Nanobody changes at the surface of toxin HigB-2

The surface covered by the nanobody ran from a helix near the target's N-terminus, across part of a beta sheet, to a helix near the C-terminus. It mixed aliphatic and aromatic side chains with lysine, arginine and glutamate. The target was toxin HigB-2 from Gammaproteobacteria, and the binder was a 120-residue VHH. No binding was measured here; all structures and outcomes were predicted.

Target sequence: MKFKTTSVFDKRIKKLLTEEEHTQMRQALADNPGFGVVMKNTGGVRKLRWAVGKKGKSGGARIIYYWHNAETENDEIYLLFAFLKKEQDNLTGKQKVELKKFIESEYKYEQDNE

Starting binder sequence: EVQLVESGGGLVQAGGSLRLSCAASGFTISFAVVTWYRQAPGKEREWVAAILFIGIPFYADSVKGRFTISRDNSKNTVYLQMNSLKPEDTAVYYCNVKSISRRVGAYDYWGQGTQVTVSS

This is the structural model for those sequences.
């Protein structure tokens, strides 16, 4: 399982999760890449809910990622960004369309991709 | 020719506002993360704010509530609105544009920086 991250994910996740929580989250995804729920109209982008901290935190973290199931050892998880529930409840329809455009451009080379 | 040009810096008094611009030419900022950094003399470069291609912004705690990052794809430009400026905001501000696409090619471009000086 190969993990790829954006710079925003890397910066944000250090603030949201402890190192242990981050390691556990990545291990959970390595064991079950489909663990997050597919968000409608995003081309297959998933949202994983993950507990944060021990006390005083509510809502937990939301990990936004794409699992490219390549049928070979080339399976890839692209960790795109993360946020707290209180910072962002759900992506808007417009934001989901932009994610879909990115996923189609990056992984799904369609005929009209020009 | 690829260029990133920051502008909008200058001298202001504490409590004032500035708007920085980061304008790209020779490539589009689609599918990129745009990040503002700053560096004061003798200090390490500090991450300030970032904005995803879908418009979701992120901020360092030191600027949250005072700074607003935005993007205008029609102008291929990202802005940093800086309000309630403090002397500790004095630094050279750098714009970084980093591709999140492997199809368009990996790029990681930096501007030359723009000086912001906040007097007390």
């Amino acid at each position: 399982m190969k993990f790829k991250t954006t710079s925003v994910f890397d910066k944000r996740i250090k603030k949201l999760l402890t190192e242990e929580e981050h390691t556990q989250m990545r291990q959970a995804l390595a064991d079950n890449p489909g663990f997050g729920v597919v968000m409608k109209n995003t081309g297959g982008v998933r949202k994983l809910r993950w507990a944060v901290g021990k006390k005083g935190k509510s809502g937990g973290a939301r990990i936004i990622y794409y699992w490219h199931n390549a049928e070979t050892e080339n399976d890839e998880i692209y960790l795109l960004f993360a946020f707290l529930k209180k910072e962002q409840d759900n992506l808007t329809g417009k934001q989901k369309v932009e994610l879909k455009k990115f996923i189609e451009s990056e992984y799904k080379y369609e005929q009209d991709n020009e | 020719e690829v260029q990133l040009v920051e502008s909008g810096g200058g001298l202001v008094q504490a409590g004032g506002s500035l708007r920085l611009s980061c304008a790209a030419s020779g490539f589009t900022i689609s599918f990129a993360v745009v990040t503002w950094y700053r560096q004061a003399p003798g200090k390490e470069r500090e991450w300030v704010a970032a904005i995803l291609f879908i418009g979701i912004p992120f901020y360092a705690d030191s600027v949250k509530g005072r700074f607003t990052i935005s993007r205008d794809n029609s102008k291929n430009t990202v802005y940093l609105q800086m309000n309630s400026l403090k002397p500790e905001d004095t630094a050279v501000y750098y714009c970084n544009v980093k591709s999140i696409s492997r199809r368009v090619g990996a790029y990681d471009y930096w501007g030359q920086g723009t000086q912001v000086t906040v007097s007390s």

Numbering ran sequentially along each chain rather than by an antibody scheme. Each candidate changed only binder residues and was built on the current lead, initially the starting design.

Candidate 1 had tyrosine in place of Ile100 and lysine in place of Ser101, both in CDR3. Ile100 had rested against target Thr6 and Phe102, with a backbone hydrogen bond to Tyr78, while Ser101 had hydrogen-bonded to target Glu106. The thing to know about this pair was that it greatly weakened the predicted interaction. No reliable binding geometry emerged. Tyrosine may have been too bulky, but its effect could not be separated from the lysine's.

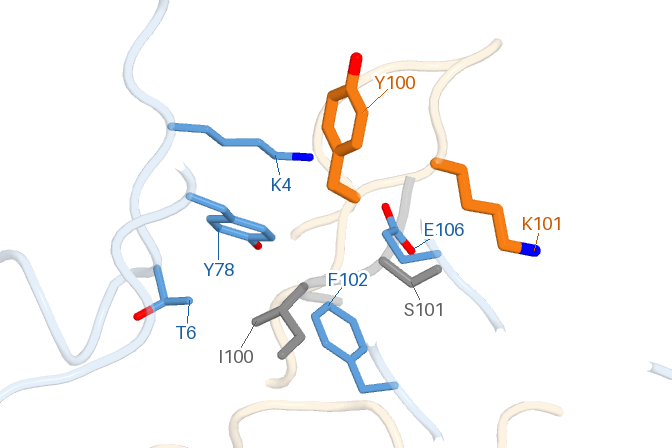
Tyrosine in place of Ile100 and lysine in place of Ser101, laid onto the earlier pose, with old side chains gray, new ones orange, and target residues including Thr6, Phe102 and Glu106 blue. Throughout, dashed lines are the polar contacts of just the one model drawn; the text counts only contacts that most of the models share.

Candidate 2 revisited the same contacts, with methionine in place of Ile100 and tyrosine in place of Ser101. Under these changes, predicted affinity moved sharply downward. The binder could not be placed with confidence. Keeping position 100 hydrophobic was apparently not enough, at least beside a much larger neighbour.

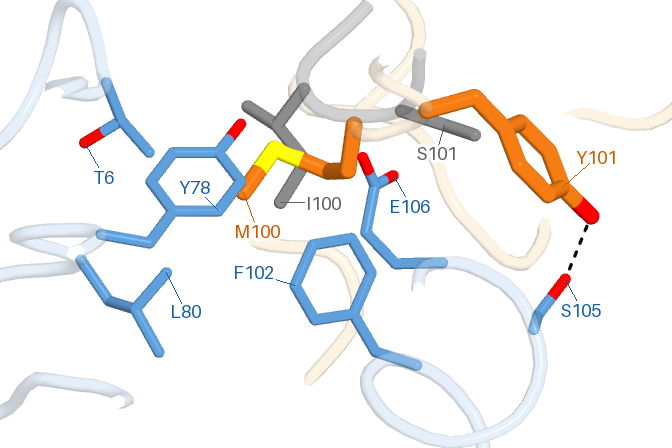
Methionine in place of Ile100 and tyrosine in place of Ser101, with target Thr6, Tyr78, Phe102 and Glu106.

Candidate 3 had serine in place of Phe53, a CDR2 ring that had lain against Leu99 and Phe102 on the target's C-terminal helix. Relative to the current lead, this made the modelled interaction far weaker. No dependable pose remained. A small polar side chain probably could not cover the nonpolar patch that the ring had buried.

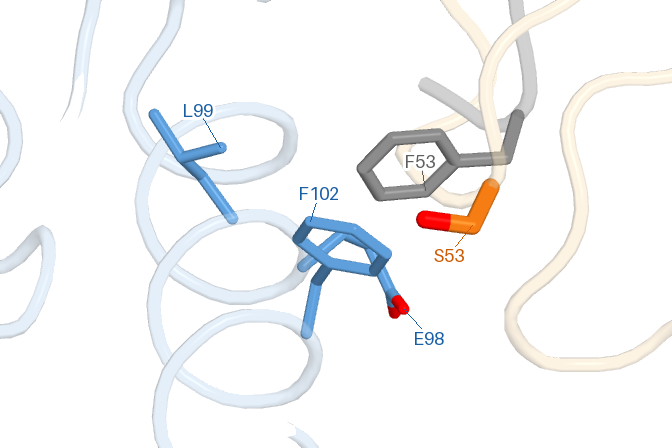
Serine in place of Phe53, with target Glu98, Leu99 and Phe102.

Candidate 4 had serine in place of Ile100, removing the side chain that met target Thr6 and Phe102. The main finding was a large weakening of the predicted interaction. The pose was uncertain. Since serine can still make backbone hydrogen bonds, lost hydrophobic packing was the likelier cause.

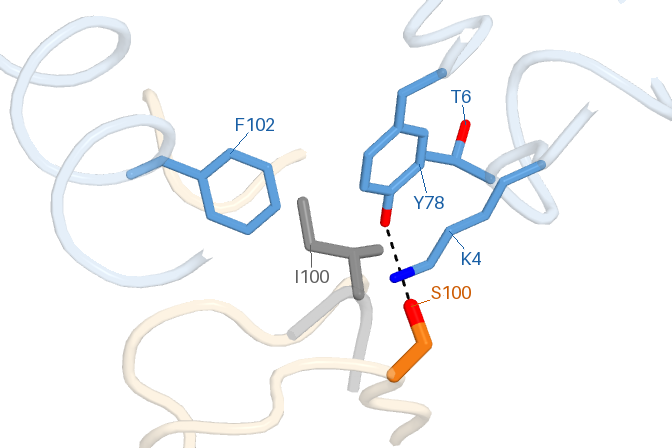
Serine in place of Ile100, with target Lys4, Thr6, Tyr78 and Phe102.

Candidate 5 combined lysine in place of Ile54 with aspartate in place of Ile100. Ile54, in CDR2, had touched target Phe81, Glu98 and Leu99, while Ile100 had covered target Thr6 and Phe102. Under this pair, computed affinity fell steeply, and no convincing complex formed. Burying a charge at either position could have been costly, since charged groups must shed water to pack.

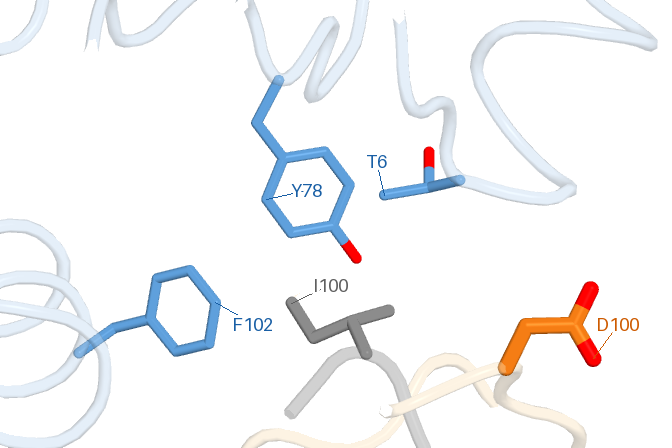
Aspartate in place of Ile100, laid onto the earlier pose, with target Thr6, Tyr78 and Phe102.

Candidate 6 had tyrosine in place of Phe31 and proline in place of Ser101. Phe31, in CDR1, had leaned on target Lys101, Phe102 and Ser105, and the binder's serine had bonded to target Glu106. Relative to the current lead, the predicted interaction was neither clearly stronger nor weaker, so the pair was not kept. Tyr31 retained only target Phe102. Pro101 met target Thr5 and Tyr78 and took over Ile100's backbone bond to Tyr78. Binder Arg102 lost its salt bridge to target Glu76 but gained contacts with target Phe102 and Ser105. Gains and losses seemed to cancel.

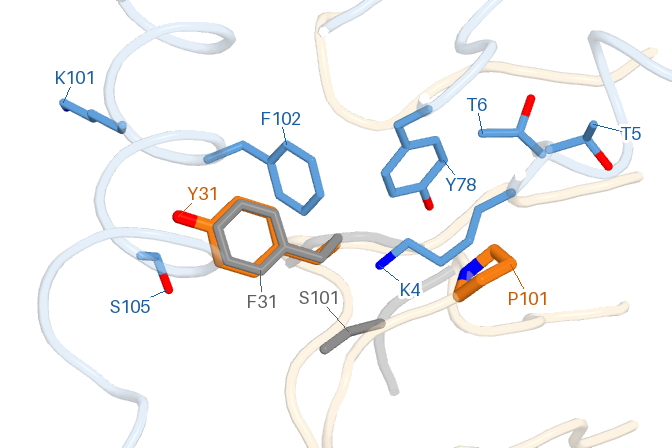
Proline in place of Ser101 and tyrosine in place of Phe31, with the old binder laid onto the new pose beside target Thr5, Tyr78 and Phe102.

Candidate 7 had proline in place of Ile100 and alanine in place of Ser101, the residues bonded to target Tyr78 and Glu106 respectively. The thing to note was that the pair weakened the predicted interaction. The new contacts were unresolved. Proline lacks a backbone amide hydrogen and alanine lacks a hydroxyl, so either bond might have suffered.

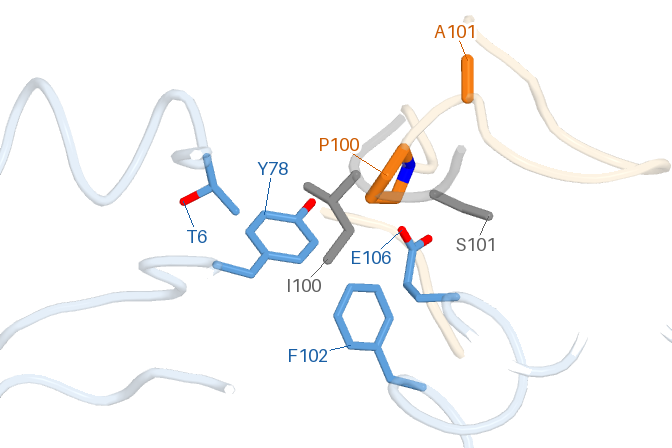
Proline in place of Ile100 and alanine in place of Ser101, with target Thr6, Tyr78, Phe102 and Glu106.

Candidate 8 had histidine in place of Ser101 and isoleucine in place of Arg103. Both CDR3 residues had touched target Glu106; Arg103 had also lain against target Tyr109 and hydrogen-bonded to the backbone of target Ser105. Under these changes, expected affinity moved downward. No trustworthy pose was found, though a poorer polar match around the glutamate was plausible.

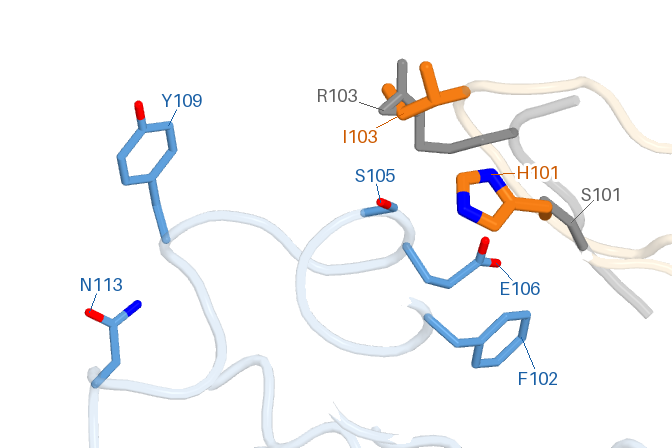
Isoleucine in place of Arg103 and histidine in place of Ser101, with target Ser105, Glu106 and Tyr109.

Candidate 9 had valine in place of Ile100, trimming a carbon from the side chain against target Thr6 and Phe102. Compared with the current lead, the modelled interaction was about as strong, and isoleucine stayed. Valine preserved that packing and the backbone bond to target Tyr78, probably because it shares isoleucine's nonpolar, beta-branched shape.

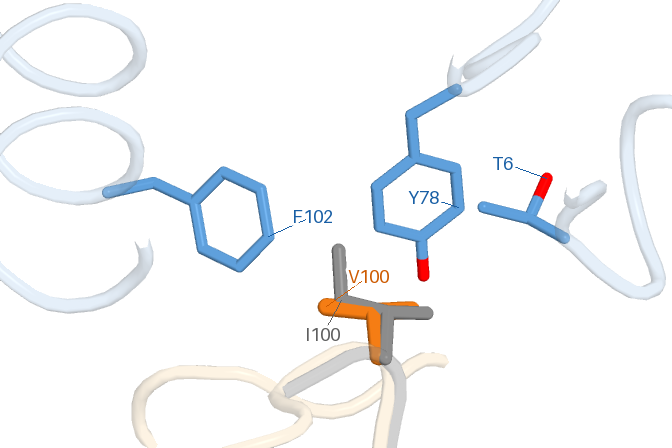
Valine in place of Ile100, with target Thr6, Tyr78 and Phe102.

Candidate 10 had tyrosine in place of Phe58, a CDR2 residue set against Val8 and Arg12 on the target's N-terminal helix. The point about this change was that it left the predicted interaction essentially alone, and it was not adopted. The ring kept its contacts and added a hydrogen bond to the backbone of target Ala82. That bond may only have repaid the cost of taking the hydroxyl out of water.

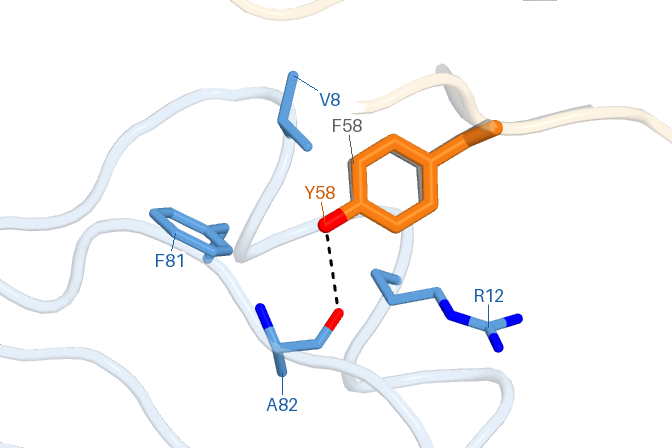
Tyrosine in place of Phe58, with target Val8, Arg12, Phe81 and Ala82.

Candidate 11 had threonine in place of Ile100, again at the contact with target Thr6 and Phe102. Under this change, computed affinity dropped, and the binder's placement became uncertain. Threonine is shaped like valine but exchanges a methyl for a hydroxyl, suggesting that the site needed nonpolar character as well as branching.

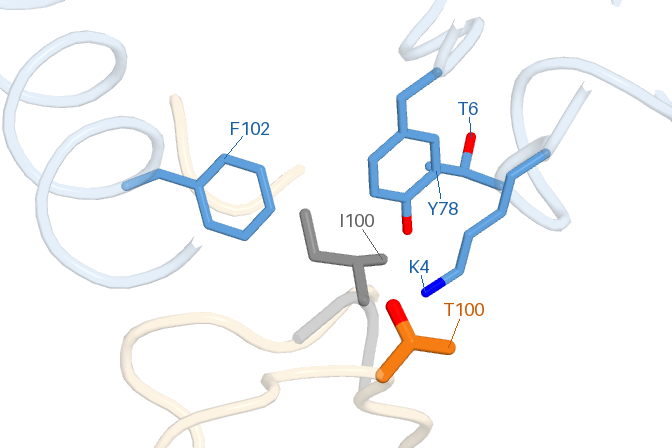
Threonine in place of Ile100, laid onto the earlier pose, with target Thr6, Tyr78 and Phe102.

Candidate 12 had leucine in place of Ile29 in CDR1 and glutamate in place of Ala106 in CDR3. Neither old residue had touched the target consistently. Relative to the current lead, the pair made the predicted interaction stronger, and both changes were carried forward. The new residues also made no lasting target contact, although binder Phe53 now reached target Glu98. An indirect effect on loop shape was possible, but the contacts did not explain the gain or assign it to either change.

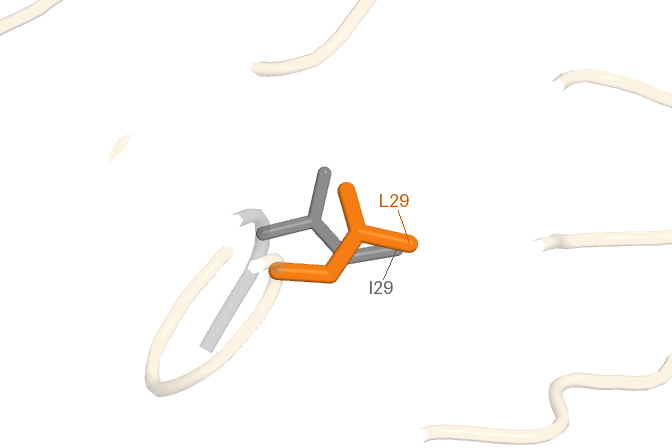
Leucine in place of Ile29, with no target residue close enough to be drawn.

Candidate 13 had tryptophan in place of Ile100 and asparagine in place of Arg103. In the new lead, Ile100 had kept its earlier contacts and Arg103 had rested on target Glu106. The thing to know here was that the modelled interaction weakened greatly. Trp100 lay against target Lys4 and Tyr107 instead of the usual partners, and Asn103 only grazed target Asn113. The large ring probably did not fit the isoleucine site, though losing the arginine may also have mattered.

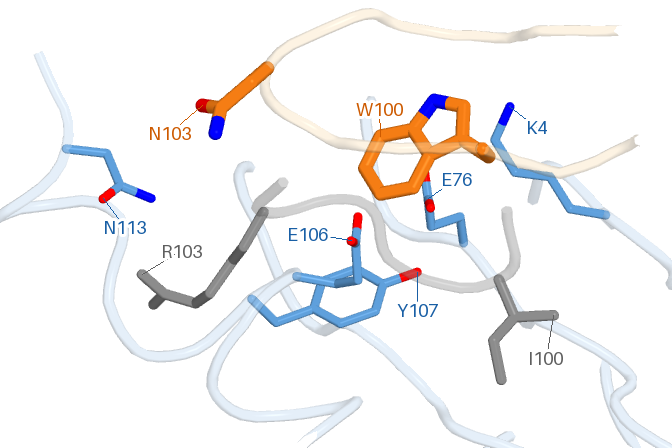
Tryptophan in place of Ile100 and asparagine in place of Arg103, with the old binder laid onto the new pose beside target Lys4, Tyr107 and Asn113.

Candidate 14 had valine in place of Ile100, by target Thr6 and Phe102, and threonine in place of Ser101, the partner of target Glu106. Under this pair, predicted affinity moved far downward. Thr101 kept the hydrogen bond, but Val100 merely brushed target Thr6, Tyr78 and Phe102. Valine alone had been tolerated in the starting design, so an added branch next door may have stopped it from seating, although the lead had also changed since then.

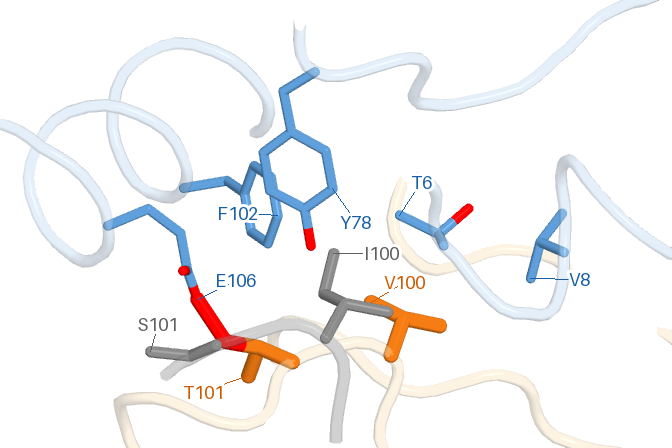
Valine in place of Ile100 and threonine in place of Ser101, with target Thr6, Tyr78, Phe102 and Glu106.

Candidate 15 altered the same contacts, with valine in place of Ile100 and aspartate in place of Ser101. Against the current lead, the computed interaction was much weaker, with no settled pose. Repulsion between the aspartate and target Glu106 was a reasonable suspect.

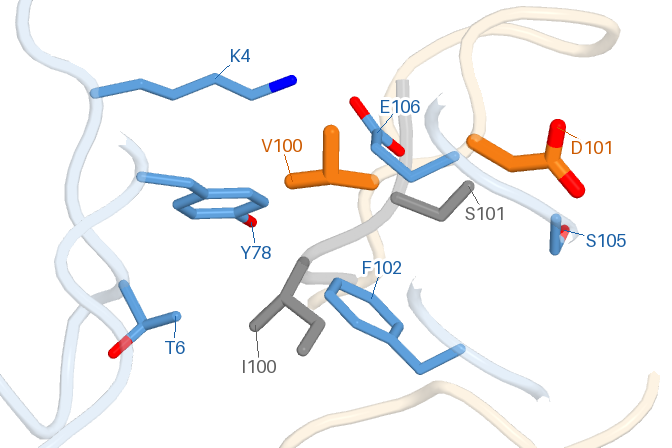
Valine in place of Ile100 and aspartate in place of Ser101, with target Thr6, Phe102, Ser105 and Glu106.

Candidate 16 had threonine in place of Ile54 and phenylalanine in place of Ser101. In this lead, Ile54 had contacted target Phe81, Gln95, Glu98 and Leu99, and Ser101 had still bonded to target Glu106. What stood out was a large weakening of the predicted interaction. The complex was too uncertain to read. Reduced hydrophobic contact in CDR2 or crowding in CDR3 could have been responsible.

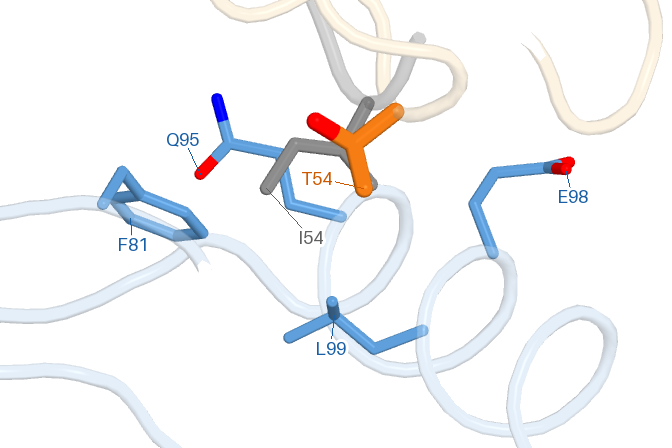
Threonine in place of Ile54, with target Phe81, Gln95, Glu98 and Leu99.

Candidate 17 had isoleucine in place of Arg102 and leucine in place of Arg103. Arg102 had lain against target Lys4, despite their like charges, and made a backbone bond to target Glu106, which Arg103 also touched. Under these changes, expected affinity fell sharply. Both new residues made backbone bonds to target Glu106, with Ile102 against target Tyr107 and Leu103 against target Glu106 and Glu110. Contact therefore persisted, but this acidic stretch probably favored positive charge over plain hydrocarbon.

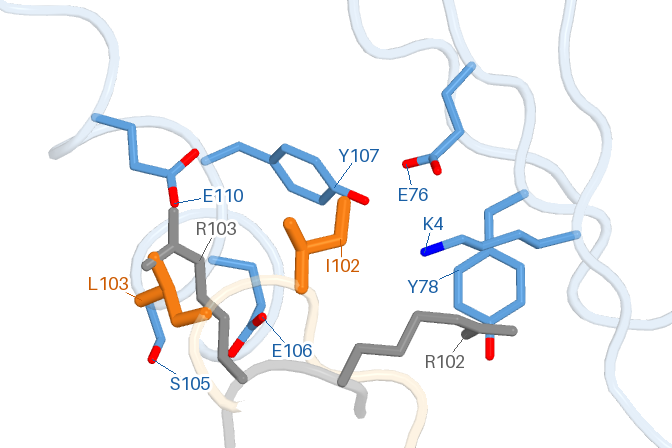
Isoleucine in place of Arg102 and leucine in place of Arg103, with target Lys4, Glu76, Glu106, Tyr107 and Glu110.

Candidate 18 had aspartate in place of Val33, a CDR1 residue that had touched target Val8. Relative to the current lead, this made the predicted interaction stronger, and the change was kept. Asp33 still met target Val8. Binder Ile56 gained contact with target Gln95, and binder Lys98 with target Ser7, while Phe53 lost target Glu98. The aspartate showed no salt bridge to the target, so a small resettling of the loops was only a tentative explanation.

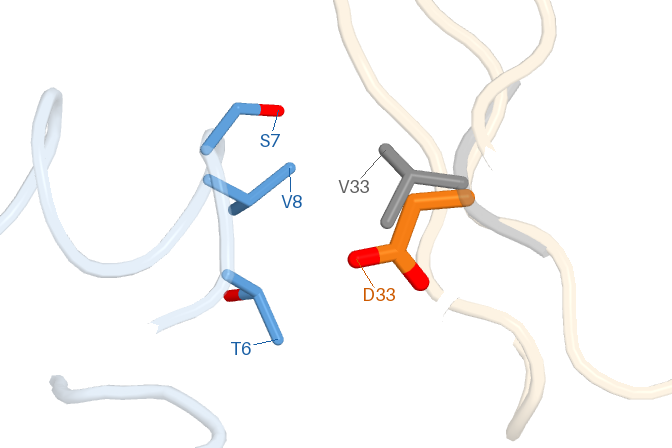
Aspartate in place of Val33, with target Thr6, Ser7 and Val8.

Candidate 19 had arginine in place of Ile100, which had still covered target Thr6 and Phe102 and bonded to Tyr78. The thing to know about this change was that it severely weakened the modelled interaction. Arg100 gave up those contacts for a backbone bond to target Lys4 and a hydrogen bond to the backbone of target Thr5. These polar links apparently could not replace compact nonpolar packing.

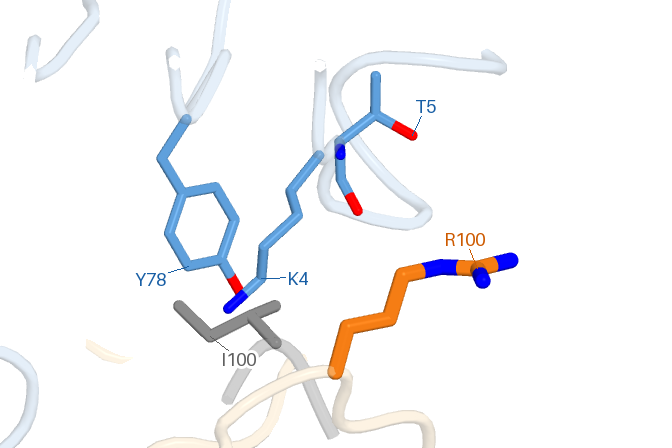
Arginine in place of Ile100, with the old binder laid onto the new pose beside target Lys4, Thr5 and Tyr78.

The best design overall was candidate 18, with leucine in place of Ile29, aspartate in place of Val33 and glutamate in place of Ala106. It was predicted to be far better than the starting design, and its interface was modelled with moderate confidence.

Final binder sequence: EVQLVESGGGLVQAGGSLRLSCAASGFTLSFADVTWYRQAPGKEREWVAAILFIGIPFYADSVKGRFTISRDNSKNTVYLQMNSLKPEDTAVYYCNVKSISRRVGEYDYWGQGTQVTVSS

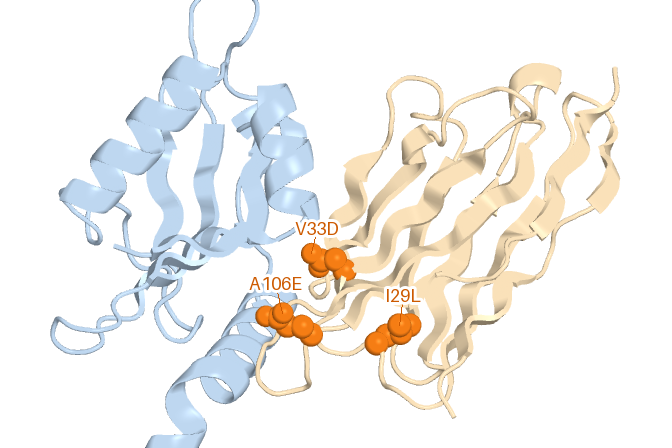
The whole final complex, with the target pale blue, the binder pale orange, and side chains that differ from the start shown as orange spheres.

Taken together, the predictions favored a hydrophobic centre with polar edges. Binder Phe31, Leu52, Phe53, Ile54, Ile56 and Phe58 covered the surface around target Val8, Phe81, Leu99 and Phe102. Position 53 did far better with its ring than with serine, while position 58 accepted phenylalanine or tyrosine. Binder position 100 called for a compact, nonpolar, beta-branched side chain, and only valine matched isoleucine. At the edges, binder Ser101, Arg102 and Arg103 faced the acidic region around target Glu76 and Glu106, while the untested framework residues Trp47 and Asp61 met target Lys11 and Lys15.

The predictions argued against polar, charged or bulky residues at binder position 100, and against making both CDR3 arginines aliphatic. They also favored keeping Ile54 and Ser101, though those were changed only in pairs and proline at 101 was tolerated alongside Tyr31. The preferred binder left its central packing intact and added aspartate at 33, together with the pair of leucine at 29 and glutamate at 106.